Researcher: A histidine stands among the mostly nonpolar side chains of a helix at our site on 2-hydroxy-3-oxopropionate reductase from Paenibacillus. The binder is a nanobody, numbered sequentially like the target.

The target sequence is: MKKIGFIGLGTMGAPMASNLLKAGYQVTVYNRTASKCNPLVEEGASQANTPKEAAAGQDTVITMVSNDDSIRSVFYGTDGLQESLQSGMTVIDCSTISPDLVKELAISIQAVGAKFLDAPVTGSKPAAVDGTLVFMVGGEAAVIKAQSDLFETLGKKVLPMGPNGSGAVAKLAHNTVVGINNIALAEASP

The starting nanobody is: QVQLVESGGGLVQAGGSLRLSCAASGSNFIALYVGWYRQAPGKERELVAAISILGVIEYADSVKGRFTISRDNAKNTVYLQMNSLKPEDTAVYYCNFDVVDPSRGDGSIYDYWGKGTPVTVSS

Co-folded model of the target and the binder:
């Protein structure tokens, strides 16, 4: 049974972690606000007290946090997940963060022989609950394929965008179009 | 809504060539991932070739070196140049666009499919 460390249990992360538990994955969860872990522990997750502990001994580590600062804290901070990375592990970051930070993470992760996917998502909380997210993924095709069961549990489609960083760039393009549309709708309203 | 119009299919002898086109229409959309899929009788639909918004291309192993995908962003059109055609390439070819569709208003990625264009390669 594949072991998953899941870091970040916000609006999107909590239902994603729940879907992994329902699919039979062995999930260890971490969140900065520890009480957010309680519902997932009730569903059968193990709880970690630090990102390092959440990542220790896992086959795959998933991060789903709010911004660049949160990723830096989770990854590089005291007892950060970087301290538990080993060859053979895969890190999948689903957060919306800058392409420059993604490229930096890729270098750090690959330096220890681990694999990395930048896999920001689109969809709302219902899509996260239903397991119908769309992933825009940067990384090696073989690494994406090796995670097919995980992506099928969490979403309905994986869009390979190119090397690491390409997922983050695709997410920026997506957000730009959404922003333009919202401005146009506001201007048309009386 | 995004609408897809395919063209360029038909009957061709083995060793011949065809060029498929798929034009997408709609206002203010971005196509994040665009591809050609095919479905032979009694088989599941399979990826033939795809190109991402960043220009990264994937091909099915069975068509590498014979098919070339390209896109023209100004025309919102994707092309599939099919050379050295074989009878096993006979299928209905569908284009697929995964887009951010502003007419939906929710920021989701939607996939749109063409109606398909038949390709028959005779021996």

How do they meet?

Modeller: All structures and binding changes here are computed predictions, not measurements. That histidine is the target's His174, and the nanobody's CDR3 lies against it, reaching along the helix to Val177 and Asn181 and across to the strand residues Lys157 and Leu159. CDR1 touches the target's Val177, Leu159 and Pro160, while CDR2 covers the stretch from Met161 to Val169.

Researcher: The first step mutates the nanobody's CDR2: Ser52 to Gly, Leu54 to Ser and Glu58 to Ile. Would this variant outcompete the starting design?

Modeller: No, it is predicted to lose. In the starting design, Ser52 hydrogen-bonds to the target's Met161 backbone, Leu54 rests against Ser166 and Val169, and Glu58 grazes Pro160. The variant has no reliable placement. Losing a hydroxyl and a nonpolar side chain may matter, but the effects can't be separated.

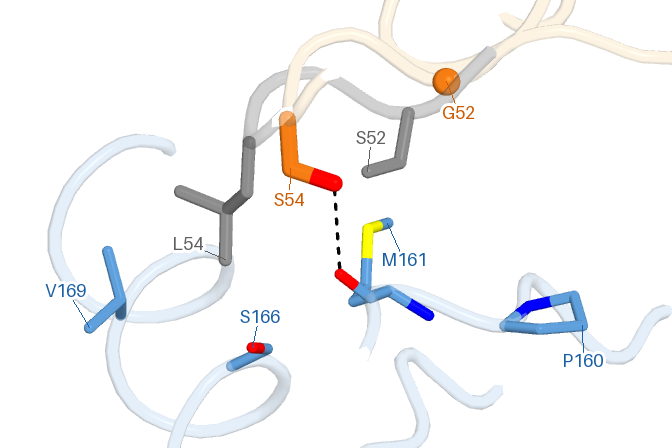
Leu54 to Ser and Ser52 to Gly near the target's Pro160, Met161, Ser166 and Val169, with old side chains gray, new ones orange and target residues blue. Dashes in these pictures mark polar contacts in a single prediction; the text goes by what most predictions agree on, which may be fewer bonds.

Researcher: I'm considering ordering Ile30 to Phe with Ile53 to Leu. Does that bind better or worse?

Modeller: Better; predicted binding improves, and both mutations carry forward. In CDR1, Phe30 keeps the contact with the target's Val177. In CDR2, Ile53 only brushes Met161, whereas Leu53 settles against Ala170. Either could supply a closer nonpolar fit.

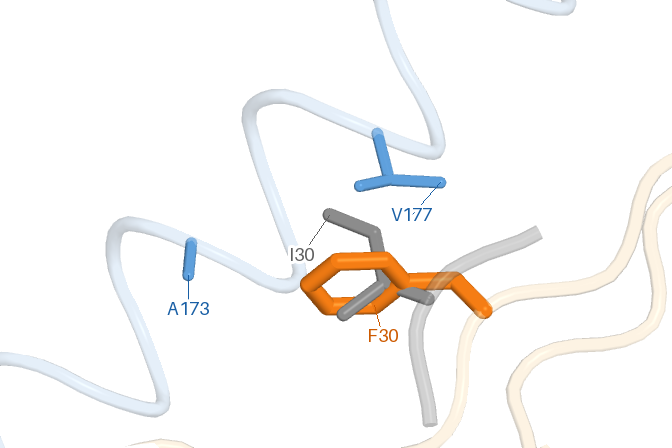
Ile30 to Phe beside the target's Ala173 and Val177.

Researcher: Is binding impaired by Leu32 to Pro?

Modeller: Yes, it is predicted to be impaired. This CDR1 leucine only skims the target's Met136, Met161 and His174, yet with proline the complex becomes uncertain. Proline restricts the backbone and removes an amide hydrogen, so it may distort the loop.

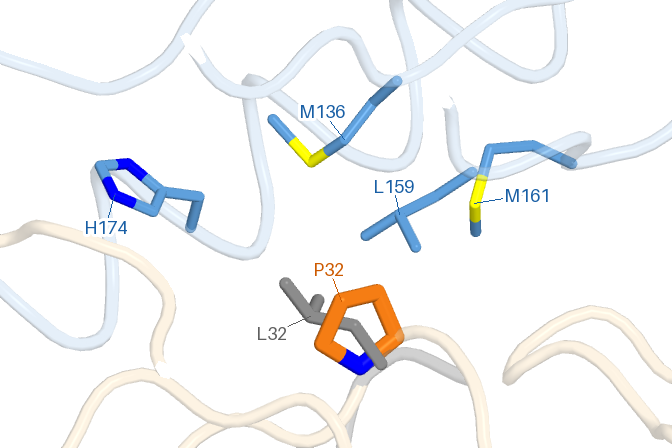
Leu32 to Pro near the target's Met136, Leu159, Met161 and His174.

Researcher: True or false: compared with the best design so far, Leu54 to Thr changes binding very little.

Modeller: False; predicted binding deteriorates sharply. Leucine covers the target's Ser166 and Val169, while the threonine variant finds no dependable position. A short, polar side chain probably covers that patch poorly.

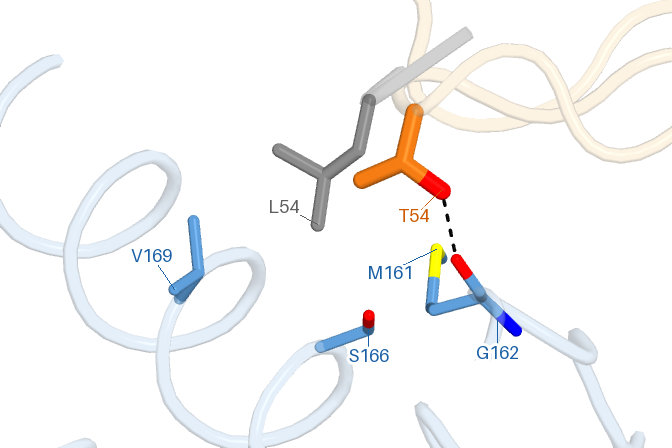
Leu54 to Thr by the target's Met161, Gly162, Ser166 and Val169.

Researcher: Is a variant with Tyr33 to Phe, Asn96 to Phe and Pro102 to His worth pursuing?

Modeller: No, it is expected to bind far worse. Beforehand, Tyr33 lies against the target's Leu159 and Pro160, Asn96 lightly touches Lys157, and Pro102 meets Asn181. Afterwards the arrangement is too uncertain to blame any one mutation.

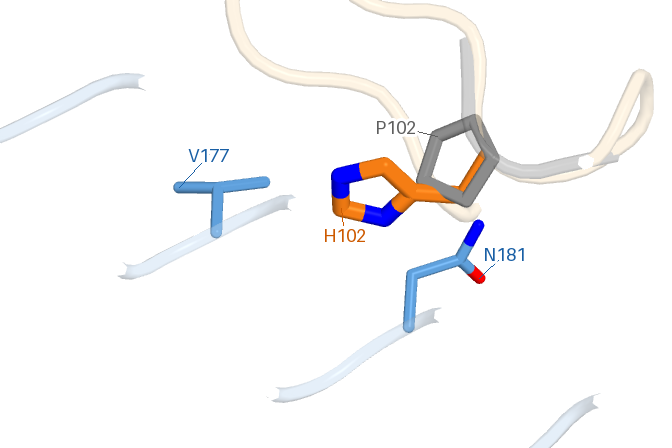
Pro102 to His near the target's Val177 and Asn181.

Researcher: Would Leu54 to Arg with Ile109 to Met outcompete the best design so far?

Modeller: No, it is predicted to lose badly, and no clear binding arrangement emerges. Arginine puts a charge where leucine meets the target's Ser166 and Val169. Flexible methionine replaces a CDR3 isoleucine nestled among Thr122, Val134, Leu159 and His174. Either could spoil the fit.

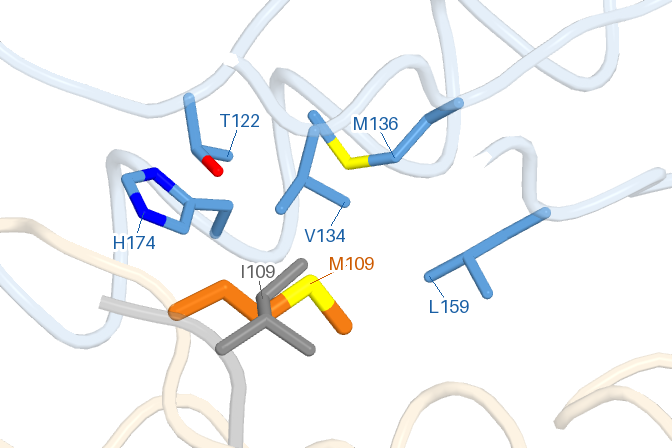
Ile109 to Met among the target's Thr122, Val134, Met136, Leu159 and His174.

Researcher: Suppose I order Pro102 to Leu alone. Better or worse?

Modeller: Much better in the prediction, so it carries forward. Leu102 keeps proline's contact with the target's Asn181 and adds a hydrogen bond to it through its own backbone. Unlike proline, leucine has an amide hydrogen to donate, which may explain part of the gain. The nanobody's Asp98 loses some packing against Lys157, apparently at little cost.

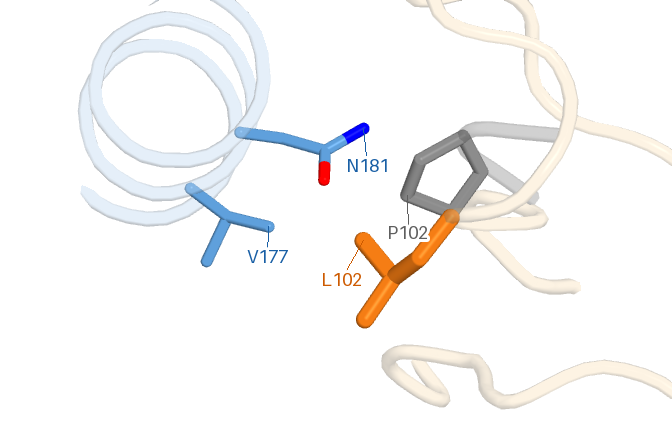
Pro102 to Leu beside the target's Val177 and Asn181.

Researcher: Do Phe30 to Leu, Leu53 to Ile and Leu102 to Ala together impair binding?

Modeller: Yes, predicted binding weakens. Leu30 still touches the target's Ala173 and Val177, and Ala102 keeps both the bond and the contact with Asn181, but Ile53 loses Ala170. The nanobody's Val56, Asp98 and Val100 gain contacts without making up the difference. Smaller side chains at 30 and 102 may also bury less surface.

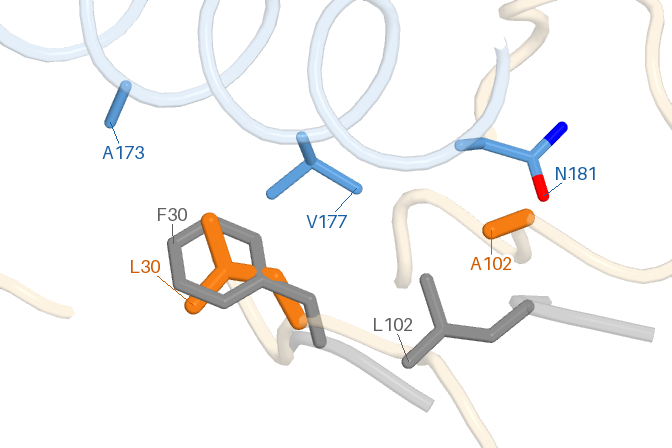
Phe30 to Leu and Leu102 to Ala by the target's Ala173, Val177 and Asn181.

Researcher: True or false: combining Val34 to Glu, Ser52 to Asn and Leu54 to Phe makes very little difference.

Modeller: False; predicted binding improves, and all three join the best design so far. Asn52 hydrogen-bonds to the target backbone at Pro160 as well as Met161. Phe54 adds Met161 and Ala170 to leucine's contacts with Ser166 and Val169, while the nanobody's Leu53 shifts from Ala170 to Met161. Position 34, in CDR1, makes no lasting contact either way. The extra bond and broader nonpolar cover are plausible causes, though neither is isolated.

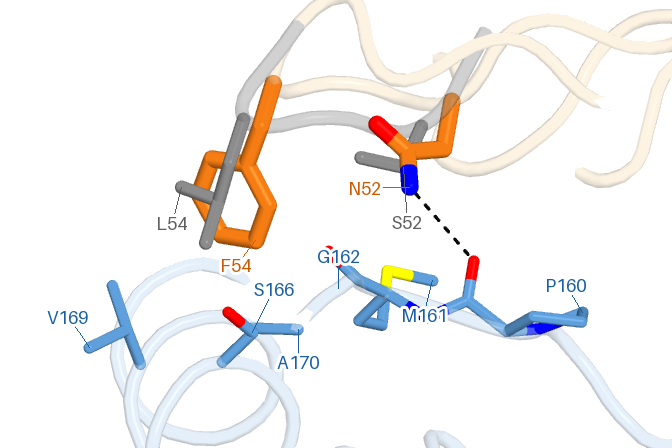
Leu54 to Phe and Ser52 to Asn near the target's Pro160, Met161, Ser166, Val169 and Ala170.

Researcher: Is Phe30 to His worth pursuing?

Modeller: No, its predicted binding is far worse. Both rings touch the target's Val177, so the contacts alone don't explain it. Histidine is more polar, and burying its nitrogens against valine is probably costly.

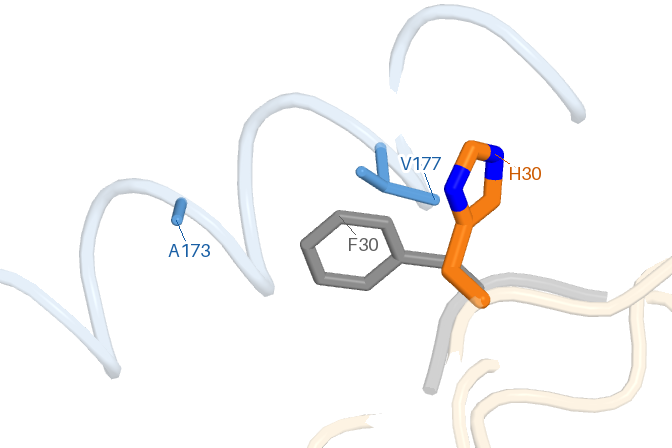
Phe30 to His beside the target's Ala173 and Val177.

Researcher: Would Leu102 to Ile beat the best design so far?

Modeller: No, it is expected to lose. The backbone bond to the target's Asn181 survives, but the packing against that residue goes. Isoleucine branches closer to the backbone, which suggests that shape matters here as well as the bond.

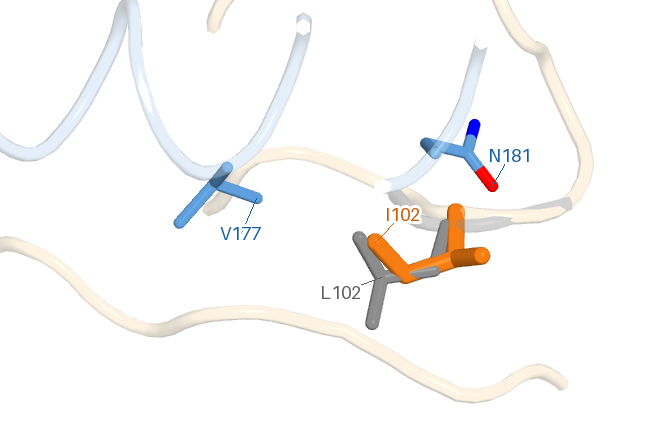
Leu102 to Ile near the target's Val177 and Asn181.

Researcher: What if I order Leu53 to Ile, Asp98 to Gly and Val100 to Ala? Better or worse?

Modeller: Worse; predicted binding drops steeply. Ile53 leaves the target's Met161. In CDR3, Gly98 gives up the salt bridge to Lys157 and the contact with Leu159, and Ala100 loses Val177, merely grazing His174. The nanobody's Asp111 pairs with Lys157 instead, Tyr33 leans on that lysine, and Leu102 reaches Val177, but these seem poor substitutes.

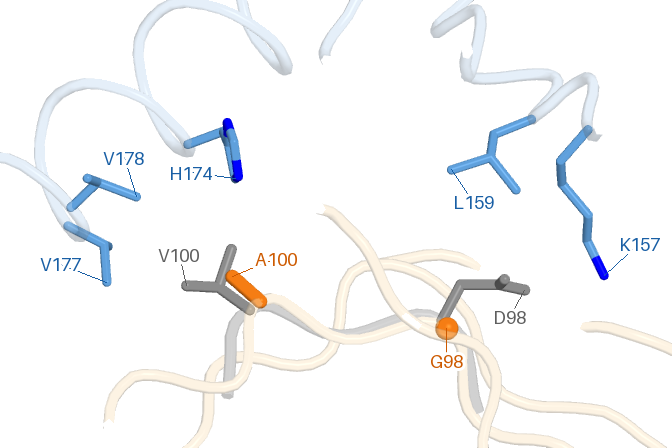
Val100 to Ala and Asp98 to Gly by the target's Lys157, Leu159, His174 and Val177.

Researcher: Is binding impaired by Arg104 to Lys with Gly107 to Ala?

Modeller: No, predicted binding is about the same, and neither is kept. Both CDR3 positions bond through their backbones, which probably explains the tolerance: 104 to the target's Asn181, and 107 to His174. Ala107 adds a bond to Thr122 and touches Val178, with no net benefit for the pair.

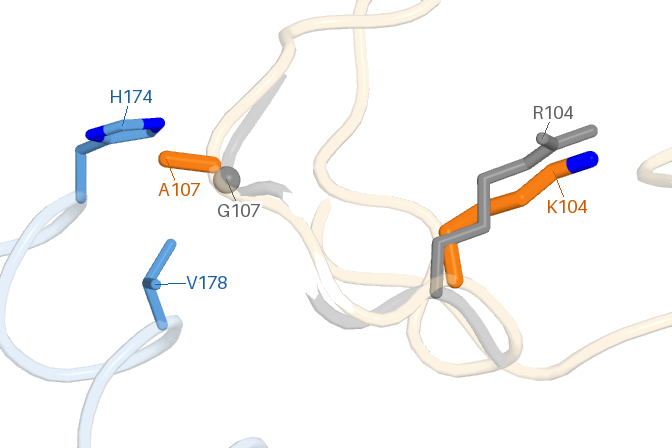
Gly107 to Ala and Arg104 to Lys, with the target's His174 and Val178.

Researcher: True or false: Val100 to Trp with Arg104 to His leaves binding much as it is.

Modeller: False; predicted binding falls a long way. Trp100 extends beyond the target's Val177 to Ala173 and His174, but His104 loses the bond to Asn181. The nanobody's Phe30 also leaves Val177 and Phe54 leaves Ser166, although Leu32 gains Leu159. The bulky ring may be displacing its neighbours.

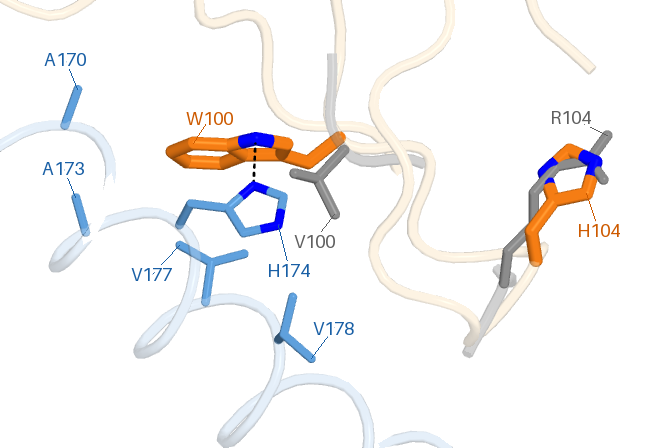
Val100 to Trp and Arg104 to His near the target's Ala173, His174 and Val177.

Researcher: Is Phe30 to Thr with Leu32 to Arg worth pursuing?

Modeller: No, it is modelled to bind much worse. Thr30 hardly reaches the target's Val177. Arg32, like leucine, makes only glancing contacts, but brings a charge near Leu159, Met161 and Val177. The nanobody's Ile109 gains Leu159, yet both mutations plausibly mismatch this nonpolar surface.

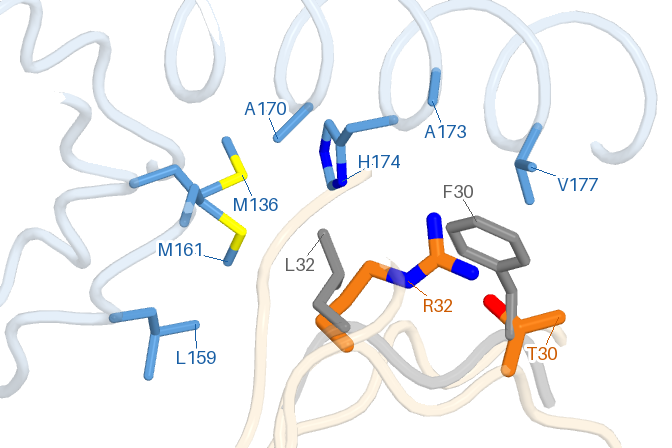
Leu32 to Arg and Phe30 to Thr among the target's Leu159, Met161, Ala173, His174 and Val177.

Researcher: Would Val56 to Trp with Ile109 to Asn outcompete the best design so far?

Modeller: No, it is predicted to lose. In CDR2, Trp56 presses against the target's Gly162, which valine only brushes. Asn109 keeps Thr122 and Val134 but loses His174, which the nanobody's Val100 picks up. A polar amide beside Val134 may be the cost, though the two mutations aren't separated.

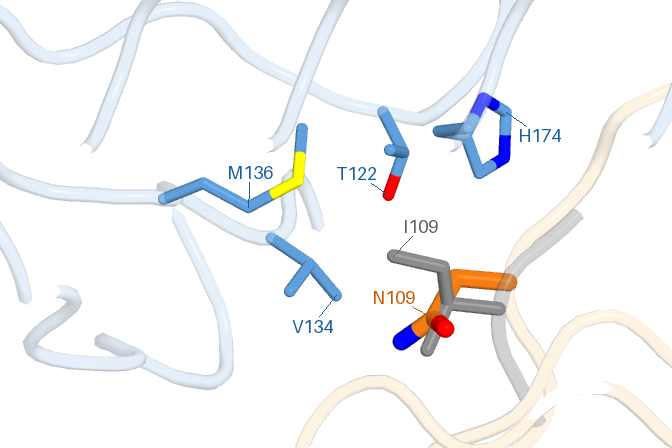
Ile109 to Asn among the target's Thr122, Val134, Met136 and His174.

Researcher: Which design comes out best overall?

Modeller: The one carrying Ile30 to Phe, Val34 to Glu, Ser52 to Asn, Ile53 to Leu, Leu54 to Phe and Pro102 to Leu. It is predicted to bind far better than the start, with a confidently modelled interface.

Its sequence is: QVQLVESGGGLVQAGGSLRLSCAASGSNFFALYEGWYRQAPGKERELVAAINLFGVIEYADSVKGRFTISRDNAKNTVYLQMNSLKPEDTAVYYCNFDVVDLSRGDGSIYDYWGKGTPVTVSS

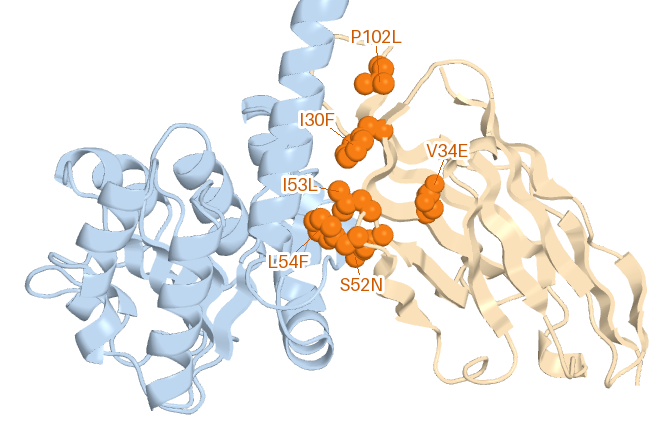
The whole final complex, with the target pale blue, the nanobody pale orange and side chains that differ from the start as orange spheres.

Researcher: So what does this target want from a binder?

Modeller: The predictions favor nonpolar cover supported by hydrogen bonds involving backbone atoms. On the nanobody, that means Phe30 and Val100 against the target's Val177, Leu53 and Phe54 over the patch from Met161 to Ala170, Tyr33 on Leu159 and Pro160, and Ile109 among Thr122, Val134 and His174.

For polar contacts, they favor Asn52 bonding to the target's Pro160 and Met161 backbone, and Asp98 with Asn96 facing Lys157. CDR3's backbone should reach Asn181 from positions 102 and 104, and His174 from 107, with leucine the best side chain tried at 102.

They disfavor polar replacements at 30 and 54, and proline at 32 or 102. With less certainty, because those mutations come in groups, they also argue against isoleucine at 53, arginine at 32, removing the acid at 98, resizing Val100 and replacing Ile109.